Shaping a nanobody against a Shewanella acetyltransferase

Our starting design is a nanobody of 125 residues, modelled against the [ribosomal protein bS18]-alanine N-acetyltransferase of Shewanella.

Here is the target: MPMTLTLKTLSKEDAPKLHELESACHSFPMSLSNLETCFGRFYHVIGLFDDEEMLGFSILHQLFEDATLMDICVRPDAQGQGLGKRLTEALIELAATQGAERMMLEVRASNERAIALYRQMGFEQVGMRANYYQLEQGKEDAILMERLF

And here is the starting binder: QVQLVESGGGSVQAGGSLRLSCAASGNTSSILRMGWFRQGPGKEREGVASILTKVGLLYYTDSVKGRFTISQDNAKNTIYLQMNSLKPEDTAMYFCAGITKKRGTWEDPSSYDYWGRGTQVTVSS

Backbone model:
């Protein structure tokens, strides 16, 4: 059966499901309470569904012309099917309609696949935070990327 | 110049269904968002549902979530509103609207550049 993919906005009642996916996606996931703050003013939380099943989400924070991709997660068993691209495109388009002039993100330096995707989508590296992300042993750098509208 | 034409309105009993259509013509490639608004007698126009047409991101007002579905057929430059489980309080003139350049939230009527003439939906108890 072909997937029927739907993108839609989420509400605070969805936070437990988001935390479940967040924990499956990231070694050092955002806490449930931090995820709940992402349903506040200036935040937009987008879910990607196959019918009623959530396959991933992304979170935008935007204050006037300044947009930030706060988080993105595709359920591990659904990765490799372009869903991360779909979720990122949704944030870019939403931000554009809301008057964004720039979108920022931070990504682990080792995440070559995500960095390549972001470059394809118009992001360029603009900086680095040394030893920003935790690892099991030590830390790794964060790459700061920016897309201009 | 964009023109929007709604169709599909009518009268139904509570619990029934209707499907509205909005065909866009003219410079349709410039449309960023299309949506449905409604206005009951003596009330302000309120947002019902919208779609970011390029990516298919869907929005709904709380009172219709789970009952109404917005969709699009880009080949026909048309959006639809499938309205199920209709209630008397859904009675209103329904308007199609589109944004090409404005900023704002999806539910703010002042953010929309183009409007159709509306189609009446009447739900009797």
């Amino acid at each position: 059966m072909p997937m029927t993919l739907t993108l839609k906005t989420l509400s605070k009642e969805d936070a437990p499901k988001l935390h479940e996916l967040e924990s499956a996606c990231h070694s050092f996931p955002m806490s449930l309470s931090n995820l709940e703050t992402c349903f506040g003013r200036f935040y937009h939380v987008i879910g990607l569904f196959d019918d009623e099943e959530m396959l991933g989400f992304s979170i935008l924070h935007q204050l006037f012309e300044d947009a930030t991709l706060m988080d993105i997660c595709v359920r591990p068993d659904a990765q490799g099917q372009g869903l991360g691209k779909r979720l990122t495109e949704a944030l870019i388009e939403l931000a554009a309609t809301q008057g964004a002039e720039r979108m920022m993100l931070e990504v682990r330096a080792s995440n070559e696949r995500a960095i390549a995707l972001y470059r394809q989508m118009g992001f360029e590296q603009v900086g680095m935070r040394a030893n920003y992300y935790q690892l099991e042993q030590g830390k790794e750098d964060a790459i700061l990327m920016e897309r201009l509208f | 110049q964009v023109q929007l034409v709604e169709s599909g309105g009518g009268s139904v009993q509570a619990g029934g269904s209707l499907r509205l259509s909005c065909a866009a013509s003219g410079n349709t490639s410039s449309i960023l968002r299309m949506g449905w608004f409604r206005q009951g007698p003596g009330k302000e126009r309120e947002g019902v549902a919208s779609i970011l047409t390029k990516v298919g991101l869907l929005y709904y007002t709380d009172s219709v979530k789970g009952r109404f579905t917005i969709s699009q057929d880009n080949a026909k430059n048309t959006i639809y509103l499938q309205m199920n489980s209709l209630k008397p309080e859904d009675t209103a003139m329904y308007f199609c609207a589109g944004i090409t350049k404005k900023r704002g939230t999806w539910e703010d009527p002042s953010s929309y550049d183009y409007w159709g003439r509306g189609t009446q939906v009447t739900v009797s108890s």

We number sequentially along each chain, without an antibody numbering scheme. The binder sits on a strand and a helix of the target, mainly through CDR2. Along the strand, binder L58 lies against T6 and makes a backbone hydrogen bond with L7, while binder Y59 rests on T9. Binder L57 reaches target L7, K8, I46 and L94. On the helix, binder L52 meets E93 and L94, K54 meets E93, V55 meets E89 and E93, and L32 of CDR1 meets T97.

Every structure, and every gain, loss or tie, is a computational estimate rather than a measurement. Each candidate changes binder residues in the best design so far, which we call the reference.

1. We begin with L57→M in CDR2, where leucine nestles among target L7, K8, I46 and L94. Carrying this change, the binder forms a predicted interaction far weaker than that of the reference. No reliable pose emerges. Methionine is also hydrophobic, so the site may depend on leucine's branched shape. We keep leucine.

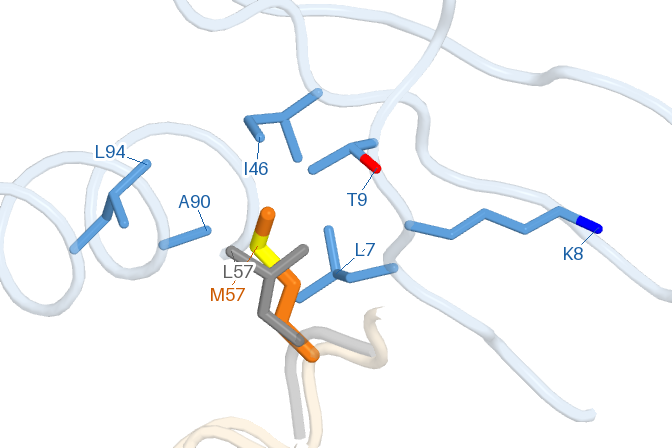
L57→M near target L7, K8, I46 and L94, with the old side chain gray, the new one orange and target residues blue, as in all the close-ups. Dashes in these pictures mark polar contacts in a single prediction; only those that persist from model to model count as bonds in the text.

2. Next is L32→I in CDR1, at a leucine that leans on target T97. In the model, this change seems favorable to binding. Isoleucine keeps that contact, while binder L52 loses touch with target E93 and binder V55 with target E89. Those contacts do not explain the gain. This candidate becomes the reference.

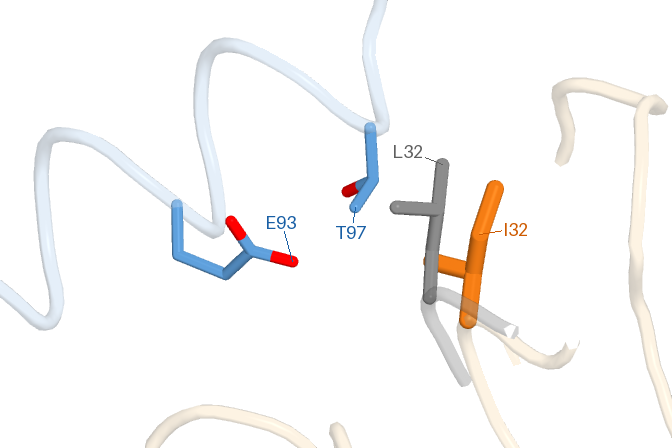
L32→I beside target E93 and T97.

3. Next door in CDR1 comes I31→L, where isoleucine has no lasting contact with the target. Given this change, predicted binding drops. Leucine makes no lasting contact either, so any effect is probably indirect, perhaps through the shape of the loop. I31 stays.

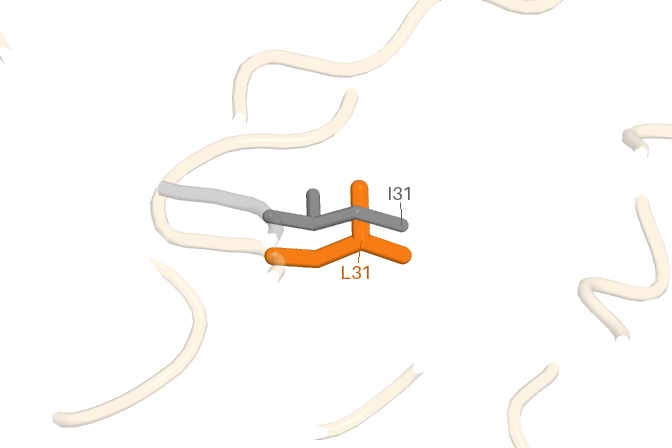
I31→L, with no target residue near enough to draw.

4. Now take L52→Y + R103→T. In CDR2, L52 lies against target L94; in CDR3, R103 grazes target T97. This variant is expected to bind far more weakly than the reference. The model cannot place it with confidence. Tyrosine may be too bulky against the helix, but we cannot separate the two changes, and we keep neither.

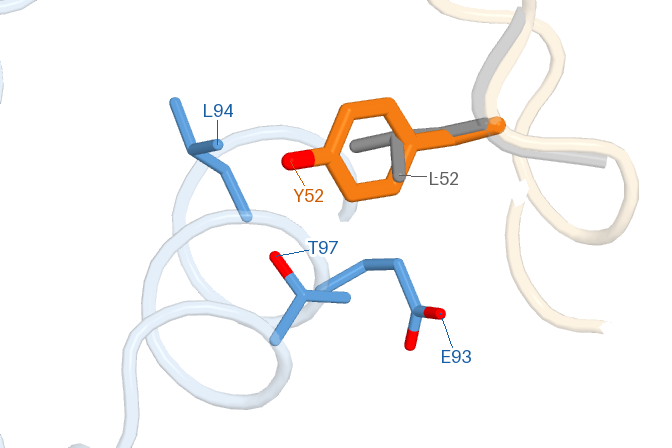
L52→Y near target E93, L94 and T97, with the variant laid onto the earlier pose.

5. Consider K101→R, at a CDR3 lysine with no consistent target contact. With this change, the binder is predicted to grip the target about the same. Arginine also stays clear, and exchanging positive side chains away from the interface plausibly matters little. The reference retains lysine.

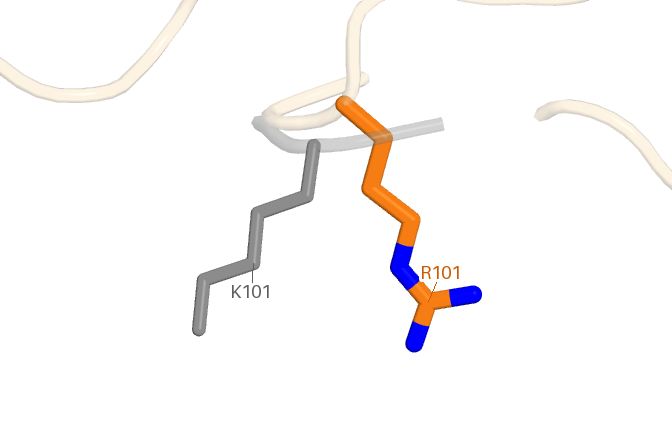
K101→R, with no target residue within drawing range.

6. We turn to L57→R. In the current reference, this leucine touches target L7, K8, T9 and I46. Carrying arginine, the binder forms a much weaker computed interaction than the reference does. It has no dependable pose. A long, charged side chain is likely a poor match for the nonpolar surface of target L7 and I46, and we discard it.

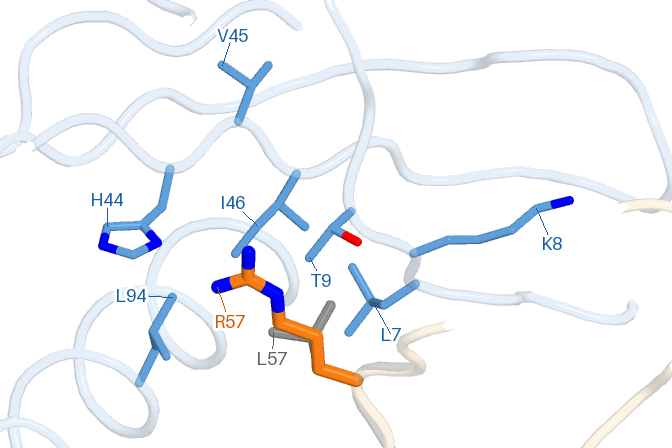
L57→R overlaid on the earlier pose, among target L7, K8, T9, I46 and L94.

7. Here is L52→K + R103→P, replacing the leucine on target L94 and the arginine that brushes target T97. The pair appears unfavorable to predicted binding. The binder adopts a different pose, where K52 forms salt bridges with target D50 and D51 and P103 has no lasting contact. The new charge pairs apparently do not make up for the original fit, though either change could drive the move. The reference stands.

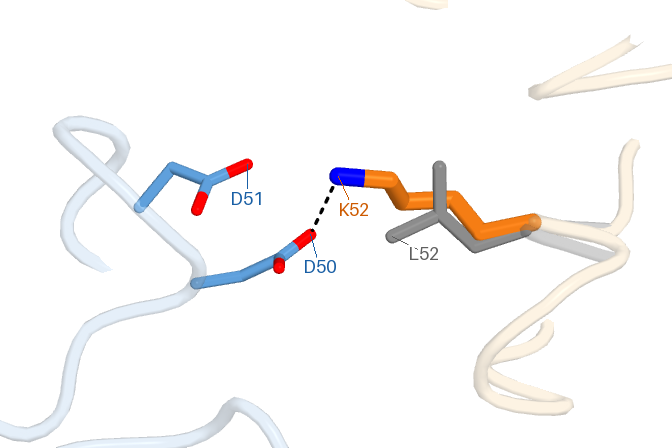
L52→K with target D50 and D51, the old binder laid onto the new pose.

8. Now comes R33→N + L58→Y. R33, in CDR1, only skims target L94 and T97. L58, in CDR2, rests on target T6, and its backbone hydrogen-bonds to target L7 and T9. Given these changes, computed binding drops steeply. No convincing pose remains. An aromatic ring might disturb the backbone pairing, but asparagine could also be responsible. Both are set aside.

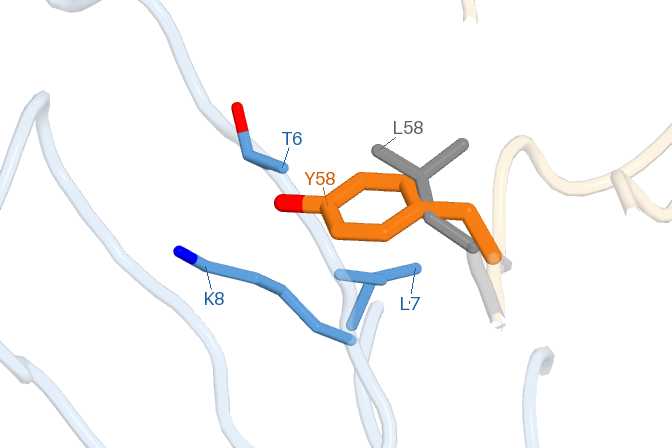
L58→Y beside target T6, L7 and K8, with the variant placed on the earlier pose.

9. At the same positions we have R33→F + L58→H, again replacing the arginine near the target helix and the leucine on its strand. This variant, by prediction, binds much more weakly than the reference. Its placement is again uncertain. Both pairs put a ring at position 58, which raises suspicion without isolating the cause. The reference is unchanged.

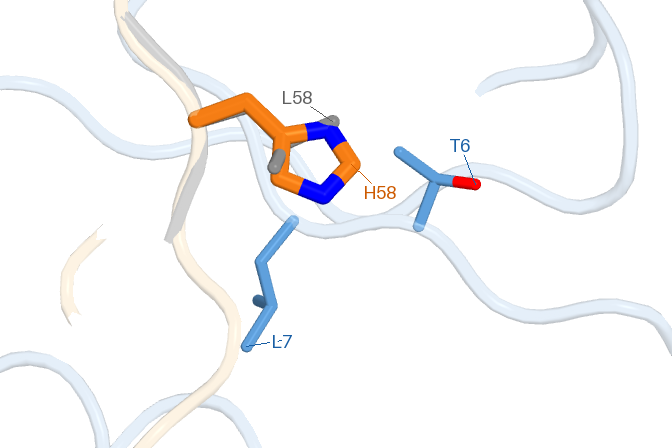
L58→H beside target T6 and L7, superimposed on the earlier pose.

10. Take L57→V, which shortens the side chain lying among target L7, K8, T9 and I46. With valine, the modelled binder grips the target far worse. We get no trustworthy pose. Valine is hydrophobic and branched, but it branches nearer the backbone and probably cannot fill the same space. Leucine remains.

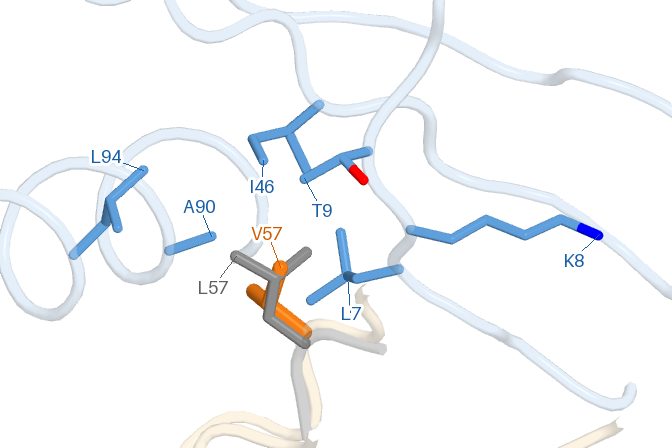
L57→V among target L7, K8, T9, I46, A90 and L94.

11. In CDR3 we have G104→A, at a glycine without regular target contact. Carrying alanine, the binder forms a predicted interaction stronger than that of the reference. A104 just brushes target T97. So faint a contact may not be the whole reason; alanine also restricts the backbone and could steady the loop. We carry A104 forward.

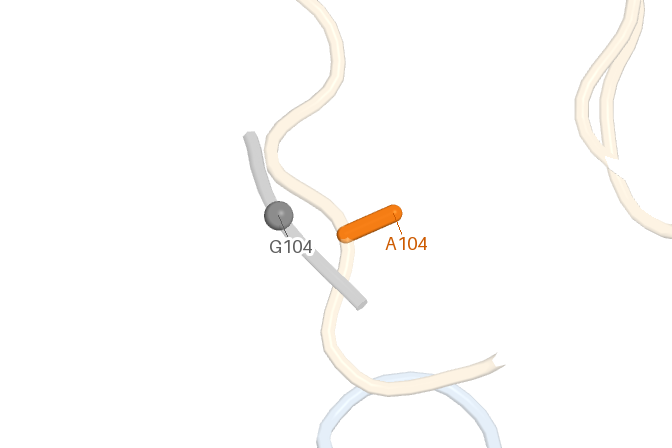
G104→A, with no target residue close enough to appear.

12. Next, L57→K replaces the leucine contacting target L7, K8, T9 and I46. Placed in the reference, lysine seems highly unfavorable to computed binding. The model settles on no reliable pose. As with arginine, we can infer that a flexible, charged side chain reproduces neither leucine's shape nor its nonpolar contact. We leave it out.

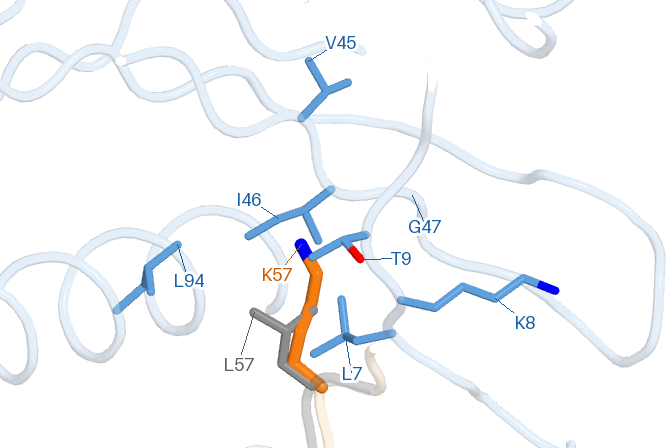
L57→K laid onto the earlier pose, near target L7, K8, T9, I46 and L94.

13. Now R33→F comes alone, replacing a CDR1 arginine that here only grazes target L94. Given this change, predicted binding rises. Phenylalanine lightly touches target T97, and an uncharged, hydrophobic group may suit the edge of this helix better. The result also points toward L58→H as the trouble in candidate 9, although the reference has since gained A104. F33 joins the reference.

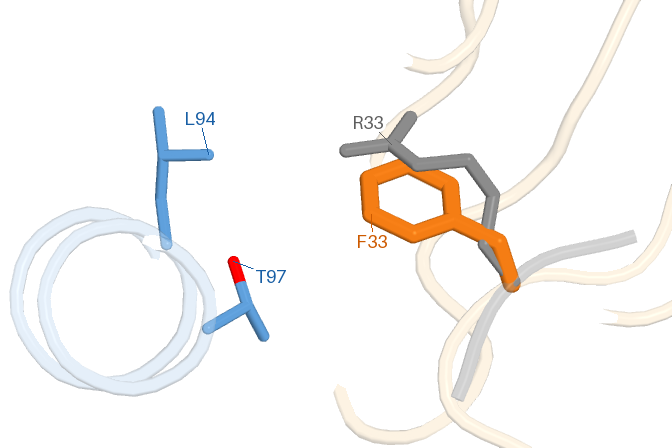
R33→F beside target L94 and T97.

14. With L57→G, we remove the side chain that meets target L7, K8, T9 and I46. This variant will presumably show far weaker predicted binding than the reference. No firm pose is found. Glycine likely leaves the space empty and loosens CDR2. Together with the other replacements here, it suggests a need for leucine's particular size and shape, so L57 stays.

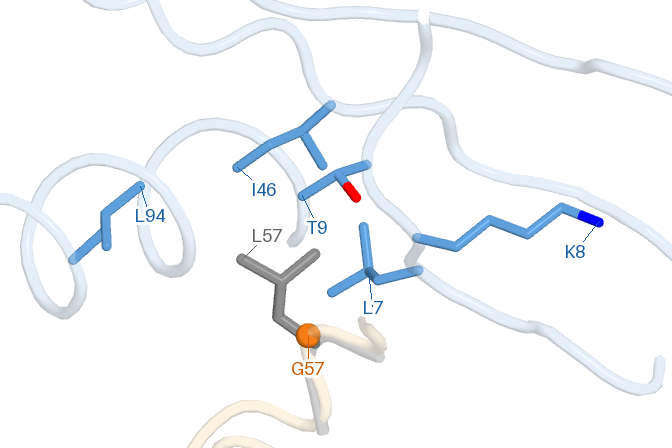
L57→G on the earlier pose, with target L7, K8, T9, I46 and L94.

15. Consider L58→A. This leucine now lies against target T6 and K8, with backbone hydrogen bonds to target L7 and T9. With alanine, the binder is expected to grip the target worse. The backbone bonds and the K8 contact survive, but the T6 contact goes. Elsewhere, binder K54 gains a salt bridge to target E93, while binder R103 loses one to target E65. Leucine's side chain probably adds useful packing on top of the backbone pairing, and we retain it.

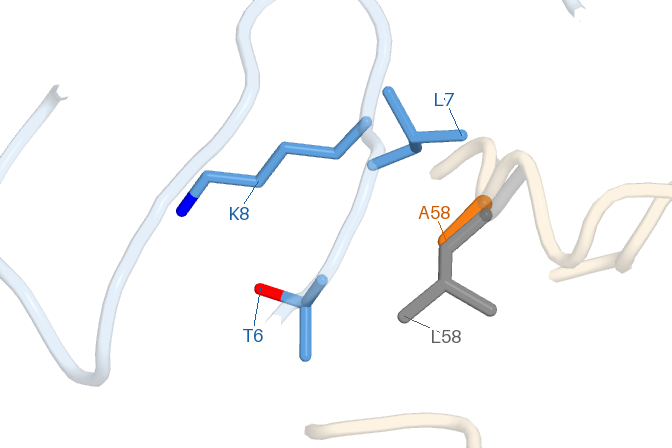
L58→A along target T6, L7 and K8.

16. Next is I32→L + R103→K. I32 rests on target T97, while R103 now has a salt bridge to target E65 and a backbone hydrogen bond to T97. Carrying both changes, the binder forms a stronger modelled interaction than the reference does. L32 still touches T97, and K103 keeps the backbone bond but loses the salt bridge, which is therefore apparently dispensable. The contacts do not explain the gain, and since isoleucine was favored earlier, we cannot credit the return to leucine. Both changes go forward.

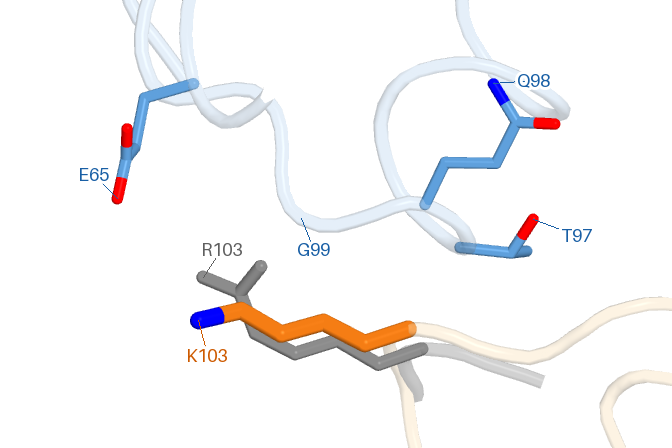
R103→K near target E65, T97, Q98 and G99.

17. Here we have F33→M + Y59→M. F33 in CDR1 skims target L94 and T97, and Y59 in CDR2 sits on target T9. Placed in the reference, the pair seems favorable to predicted binding. M33 packs against T97, and M59 holds the T9 contact. Binder L57 regains target L94, binder A104 adds a backbone hydrogen bond to T97, and binder K102 loses its contact with T97. Flexible methionines may let the loops settle more closely, though neither is tested alone. We keep both.

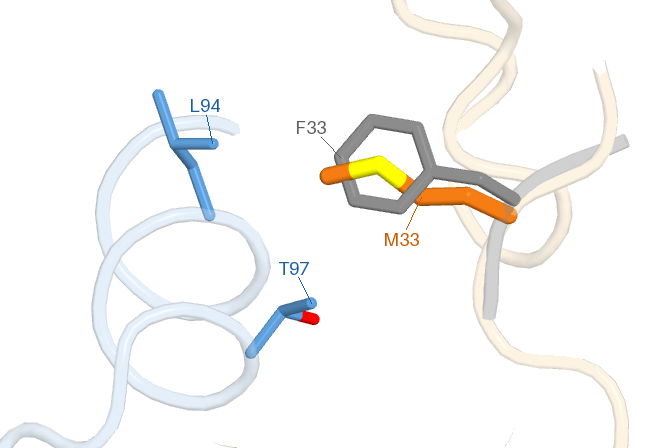
F33→M beside target L94 and T97.

That candidate is our best overall, with a confidently modelled interface and predicted binding far better than at the start. Its net changes are R33→M + Y59→M + R103→K + G104→A.

Here is the final binder: QVQLVESGGGSVQAGGSLRLSCAASGNTSSILMMGWFRQGPGKEREGVASILTKVGLLMYTDSVKGRFTISQDNAKNTIYLQMNSLKPEDTAMYFCAGITKKKATWEDPSSYDYWGRGTQVTVSS

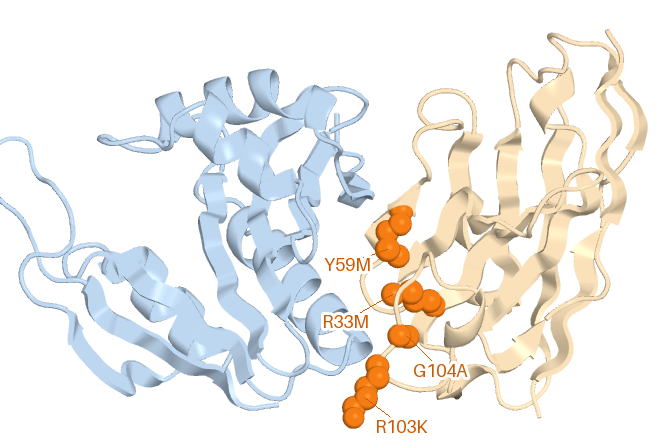
The whole final complex, with the target pale blue, the binder pale orange and side chains that differ from the start as orange spheres.

So what does this target want? Above all, the predictions favor leucine at binder position 57, fitted among target L7, K8, T9, I46 and L94. Beside it, they favor L58, whose backbone pairs with target L7 and T9 while its side chain covers T6 and K8. Binder M59 rests on target T9, and framework K65 hydrogen-bonds to target S11.

On the target helix, the favored design uses binder L52 against E93, L94 and T97, V55 against A90 and E93, and K54 against E93, though the last two binder positions are never varied. Around target T97, the predictions favor hydrophobic side chains on the binder: leucine or isoleucine at 32, and methionine or phenylalanine at 33. CDR3 adds backbone hydrogen bonds to T97 from K103 and A104, with alanine preferred over glycine.

The predictions argue against making binder position 57 shorter, unbranched or charged, trimming 58 to alanine, or exchanging I31 for leucine. Rings at 58, and tyrosine or lysine at 52, are also suspect, though seen only in paired changes. Overall, the models favor close nonpolar packing and backbone hydrogen bonds here, and a new salt bridge is no guarantee of improvement.